# Side-chain substitutions in a minibinder against ribosomal RNA large subunit methyltransferase H

The target is ribosomal RNA large subunit methyltransferase H from Heliobacterium modesticaldum.

Target sequence: MLHIRIVAVGKLKEKYLKEGLREYIKRLGAYSRLEIIEVPDEKVPDKPSDTEAALIKRKEGDRLLAAAGDKDYIGVALDPRGEMWSTEDLADKMRRWELYGPNLVVFFIGGTLGLSKEVHAVCKAKWSLSRLTFPHQLVRLILLEQVYRGCKVNRGETYHR

Starting binder: HLSKAARAALKEASKVARKSFRKAKKGRGGKDDFIVIVIVEEDDQGNFTVTPVTSDDDGSVDQ

The predicted pose of the binder on its target:
Amino acid sequence: MLHIRIVAVGKLKEKYLKEGLREYIKRLGAYSRLEIIEVPDEKVPDKPSDTEAALIKRKEGDRLLAAAGDKDYIGVALDPRGEMWSTEDLADKMRRWELYGPNLVVFFIGGTLGLSKEVHAVCKAKWSLSRLTFPHQLVRLILLEQVYRGCKVNRGETYHR
Amino acid sequence: HLSKAARAALKEASKVARKSFRKAKKGRGGKDDFIVIVIVEEDDQGNFTVTPVTSDDDGSVDQ
Repeated sequence: MLHIRIVAVGKLKEKYLKEGLREYIKRLGAYSRLEIIEVPDEKVPDKPSDTEAALIKRKEGDRLLAAAGDKDYIGVALDPRGEMWSTEDLADKMRRWELYGPNLVVFFIGGTLGLSKEVHAVCKAKWSLSRLTFPHQLVRLILLEQVYRGCKVNRGETYHR
Repeated sequence: HLSKAARAALKEASKVARKSFRKAKKGRGGKDDFIVIVIVEEDDQGNFTVTPVTSDDDGSVDQ
């Protein structure tokens, strides 16, 4: 059984996002060990300078790295500039991670400004969910849906679309 | 840019998740897998607190 840890900046603020999260908790409970750790965000000023943006990302990234823990893991950065994966690509990667590596994968979700260089440095993969831009809180739900689909594929279960 | 106390609290979050998962799985007879959510918050004094949330809670995580 693959252990999945999601480490994300910020808590879900909107009721519909929280309700969506609870639905995925119910769905995934049959398939995987899943841990979600939410770390505090930094306040982002209007029009931050490059230096301010890098500092905000570094502070959030250091929180993410600390929360990822001390065990060996396969790090996956969620980043719009990353590689795009099909559902089948994700399912295959999840199967390989379970068989051939540390039995822990950590997905990193940054805040508004994205992930720090330090987070990227520990990651084996950089994954783009879409060429579209999403609010970082919504990314968390999209990731859960993709993980759920990967689990369904790996168990040979039918999932519409 | 983390204080030693903040770093320790954040590192403890993964341990809290593991303990909460084992406790919840044991209570269900080991038949169900489930998600454990751990929320790390910063208080008005800059201290970090670690709060586990299980699927049996009401699911309010905004406080």

All structures and binding effects here are computed predictions, not measurements.

## Round 1: L2G and L10F

Should the binder substitutions L2G and L10F be avoided as a pair?

Prediction: Yes, modelled binding drops, so the starting design stays. Loop residue L2 rests against target D62 and R63, and helix residue L10 against target V39, R63 and A66. The variant cannot be placed reliably, and either substitution could be responsible.

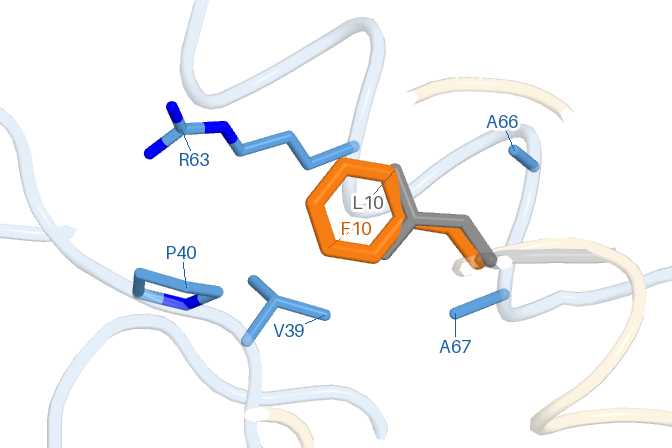
L10F near target V39, R63 and A66, with the old side chain gray, the new one orange and target residues blue. In every panel, a dashed line is a polar contact in that particular model; the text counts only contacts that most of the models share.

## Round 2: D56Y

Does D56Y make the binder stick better?

Prediction: Yes, it improves predicted binding and is kept. On the second strand, aspartate makes no lasting contact. Tyrosine meets target L12, K18, L21, I25 and I36, and hydrogen-bonds to target E38, while a backbone hydrogen bond links it to target R22. Covering this largely nonpolar patch probably helps.

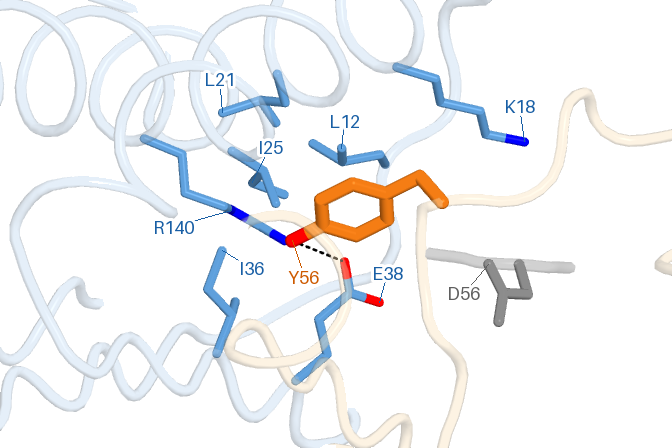
D56Y near target L21, I25 and E38, with the old binder overlaid on the new pose.

## Round 3: Y56F

Does Y56F give better affinity than the best design so far?

Prediction: No, expected affinity is poorer, and Y56 stays. Phenylalanine retains contact only with target K18 and L21. Tyrosine's hydroxyl may anchor the ring through target E38.

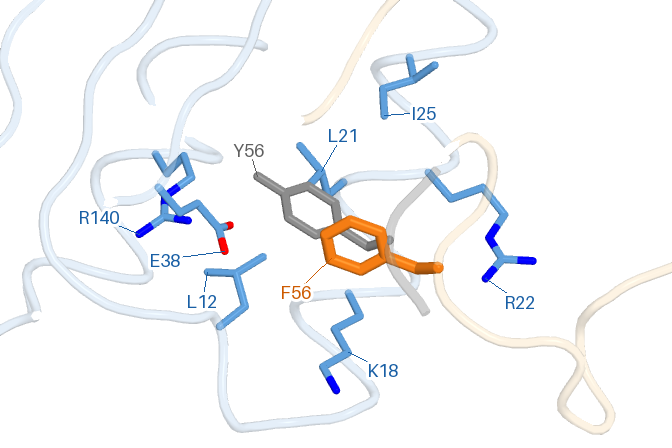
Y56F near target K18, L21 and E38.

## Round 4: L10V

Should L10V be avoided?

Prediction: Yes, computed binding drops sharply, and the binder's placement becomes uncertain. Valine may lack the reach and shape that let leucine nestle among target V39, R63 and A66.

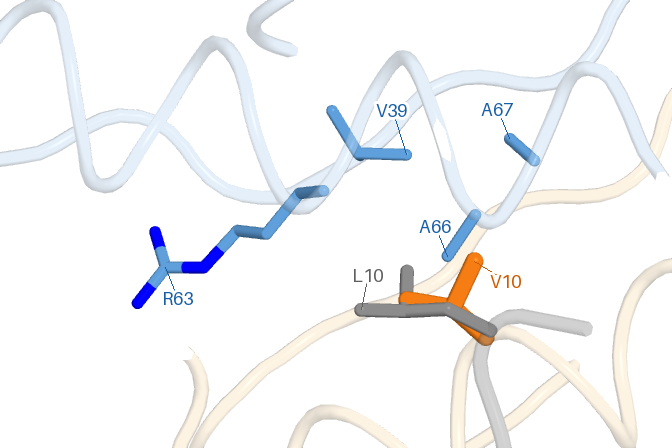
L10V near target V39, R63 and A66.

## Round 5: D57A

Does D57A tighten the binder's hold?

Prediction: Yes, it greatly improves modelled binding and is kept. The loop aspartate only grazes target K18 and R22, whereas alanine lies against target K26. Elsewhere, binder E42 gains a salt bridge to target R63, and binder V36 loses its backbone bond to target L34. The gain may reflect this resettling or the removal of a poorly paired charge.

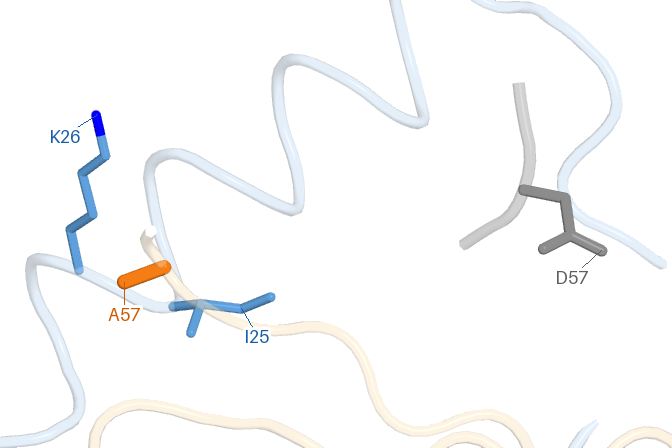
D57A near target I25 and K26, with the old binder overlaid on the new pose.

## Round 6: I35M

Does I35M raise affinity above the best design so far?

Prediction: No, predicted affinity is about equal, and I35 stays. Both hydrophobic side chains reach from the first strand to target I25, L34 and I36, apparently doing the same job.

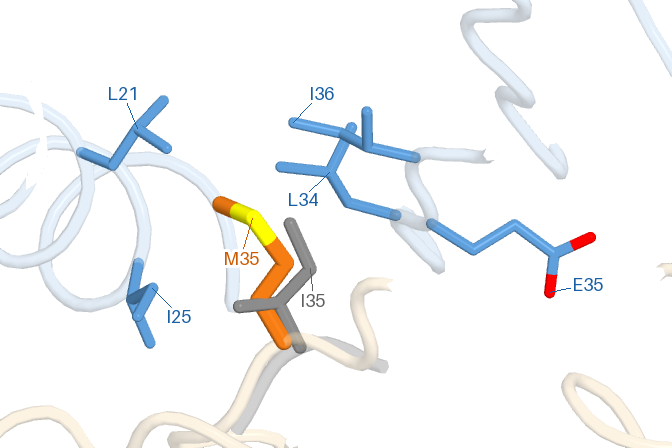
I35M near target I25, L34 and I36.

## Round 7: A13E and D32E

Should A13E with D32E be avoided?

Prediction: Yes, expected binding falls steeply, with no dependable bound structure. Binder A13 touches target I37, while D32 in a binder loop skims target M1 and G29. A charge beside hydrophobic I37 may be costly, but neither substitution is tested alone.

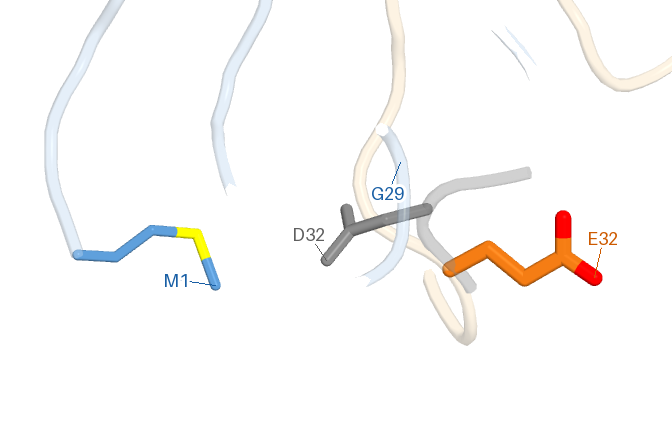
D32E near target M1 and G29.

## Round 8: I35Y and E42W

Do I35Y and E42W make the binder stick better?

Prediction: No, they make computed binding much worse and leave the pose unresolved. Tyrosine may crowd target I25, L34 and I36, and tryptophan cannot keep the salt bridge to target R63. Their separate effects are unknown.

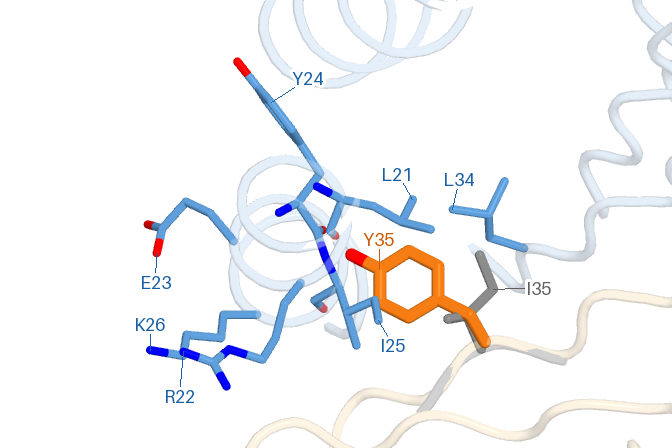
I35Y near target L21, I25 and L34, with the variant overlaid on the earlier pose.

## Round 9: L10I and A57D

Do L10I and A57D give better affinity than the best design so far?

Prediction: No, modelled affinity is far poorer, and no reliable complex emerges. A57D undoes the favorable alanine beside target K26, while isoleucine's branching may fit poorly against target V39, R63 and A66.

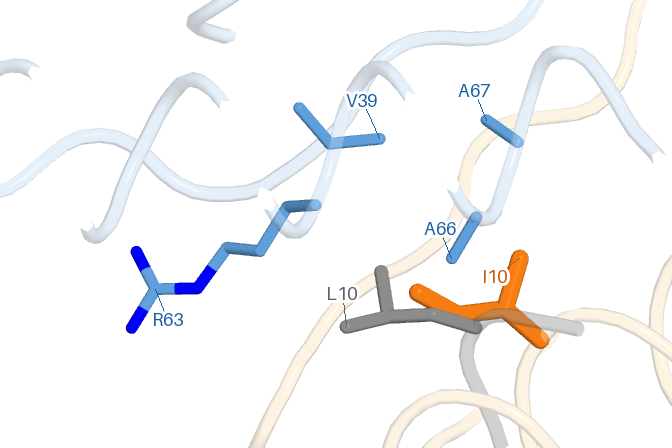
L10I near target V39, R63 and A66.

## Round 10: V36R

Should V36R be avoided?

Prediction: Yes, predicted binding drops heavily. Both residues make the same backbone hydrogen bond with target I36, so the contacts do not explain the loss.

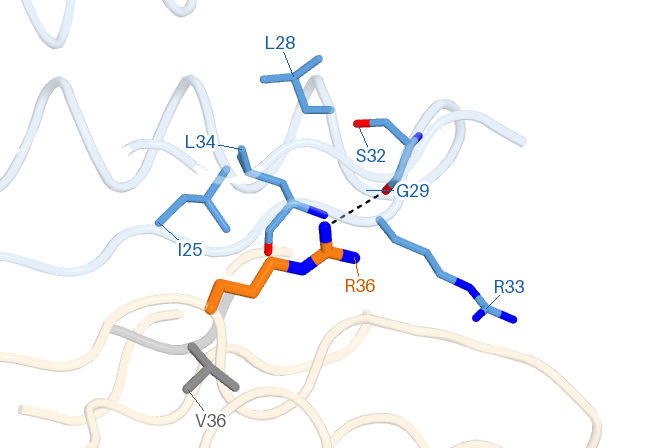
V36R near target I25, L28, R33 and L34.

## Round 11: I35M and S55L

Do I35M and S55L strengthen the binder's grip?

Prediction: Yes, computed binding improves, and both are kept. Binder S55 hardly reaches target I25, but leucine settles against it and target R22. Binder M35 adds target L21 to that position's contacts. Since I35M alone is neutral, leucine's added nonpolar surface probably drives the gain, perhaps with methionine's help.

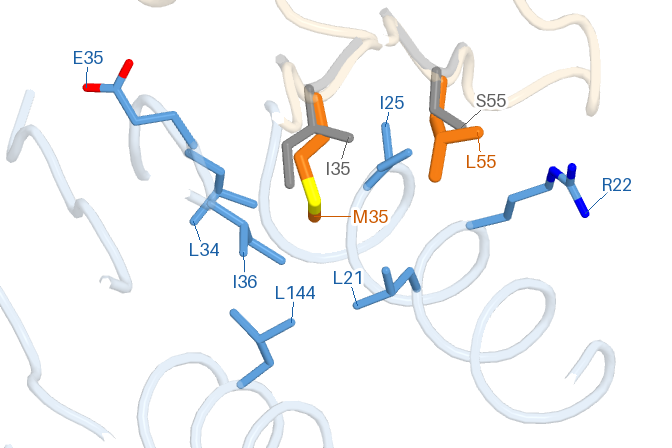
I35M and S55L near target L21, R22, I25 and I36.

## Round 12: A6E and D32N

Do A6E and D32N give better affinity than the best design so far?

Prediction: Yes, expected affinity is better, and both carry forward. Binder A6 has no stable partner, whereas glutamate forms a salt bridge with target R63. Binder D32 simply touches target G29, whereas asparagine, a hydrogen-bond donor, bonds to the target backbone at G29 and S32. Either or both could help.

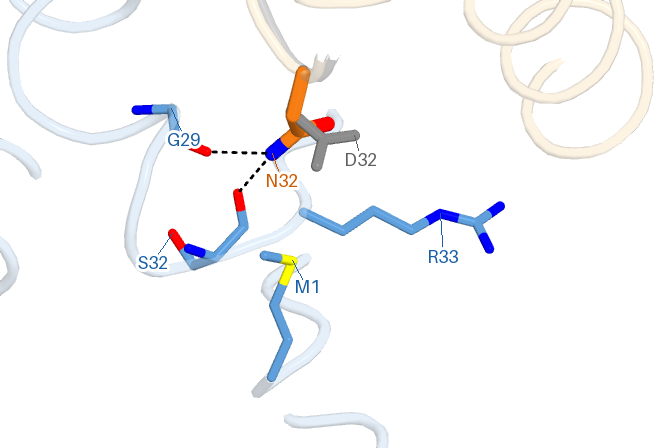
D32N near target G29 and S32.

## Round 13: V38M

Should V38M be avoided?

Prediction: Yes, modelled binding drops. Backbone bonds to target I36 and E38 persist, and methionine reaches target I37, but binder A13 loses its own contact there. The longer side chain may push the helix away.

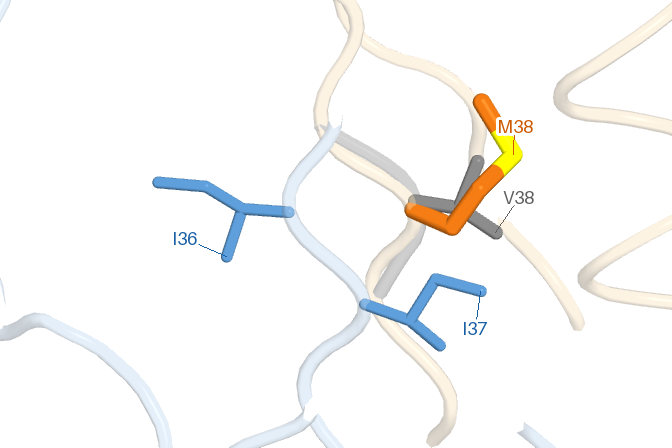
V38M near target I36 and I37.

## Round 14: K11R

Does K11R make the binder stick better?

Prediction: No, predicted binding stays roughly where it is, and K11 remains. Either positive side chain merely brushes target A66, so little changes.

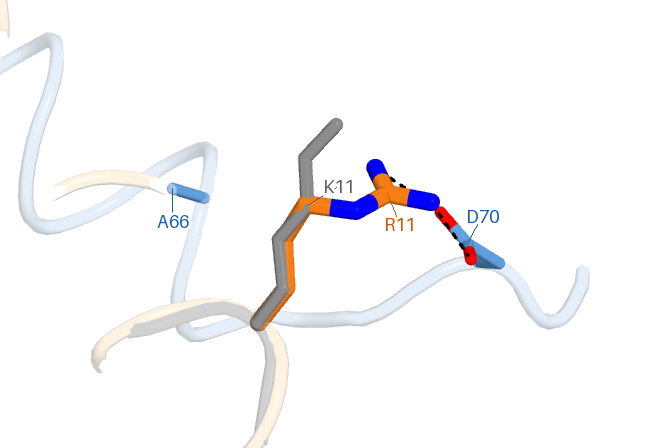
K11R near target A66 and D70.

## Round 15: V38Y

Does V38Y improve affinity over the best design so far?

Prediction: No, computed affinity is far poorer. Tyrosine preserves the backbone pairing and adds contact with target E35 and I37, yet binder A13 again loses target I37. A greater penalty than with methionine is consistent with crowding.

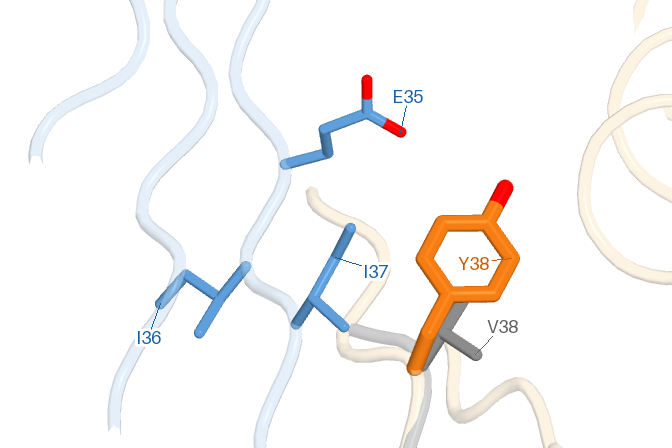
V38Y near target E35, I36 and I37.

## Round 16: E6D and E41W

Should E6D with E41W be avoided?

Prediction: Yes, expected binding drops sharply. Binder D6 keeps the salt bridge to target R63, but W41 gives up glutamate's bridge to target K11 and scarcely meets target P40. That points toward E41W, though the pair cannot establish it.

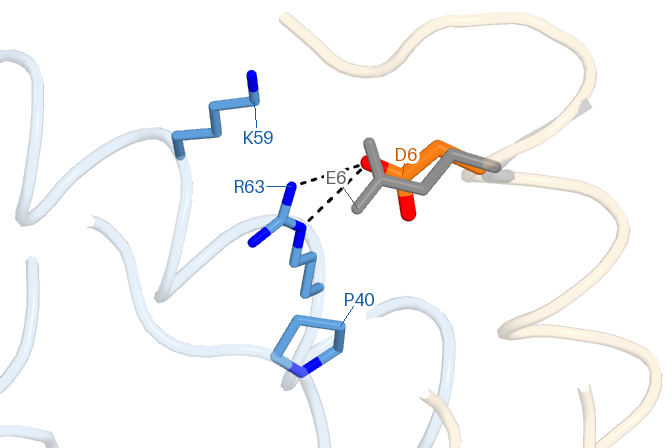
E6D near target P40, K59 and R63.

## The best design overall

The round 12 design carries A6E, D32N, I35M, S55L, D56Y and D57A, and is predicted to bind far better than the start.

Final binder: HLSKAERAALKEASKVARKSFRKAKKGRGGKNDFMVIVIVEEDDQGNFTVTPVTLYADGSVDQ

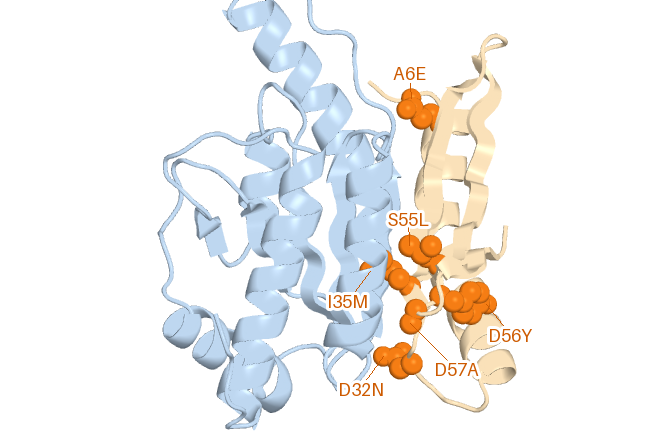
The final complex, with the target pale blue, the binder pale orange and side chains that differ from the start as orange spheres.

## What this target wants from a binder

The predictions favor a binder strand whose V36, V38 and V40 pair with the target backbone at I36 and E38. Hydrophobic side chains surround it: binder L10 against target V39 and A66, small A13 against target I37, and M35 and L55 against target I25. The favored design also has glutamates at 6 and 41 facing target R63 and K11, and asparagine at 32 bonding to the target backbone. Binder Y56 and A57 are favored too, although neither is among the final model's steady contacts.

The predictions disfavor replacing binder L10, adding bulk at 38, and placing arginine at 36, phenylalanine at 56 or aspartate at 56 or 57. Glutamate at 13 and large aromatics at 35, 41 or 42 are also suspect, but only on the evidence of paired substitutions.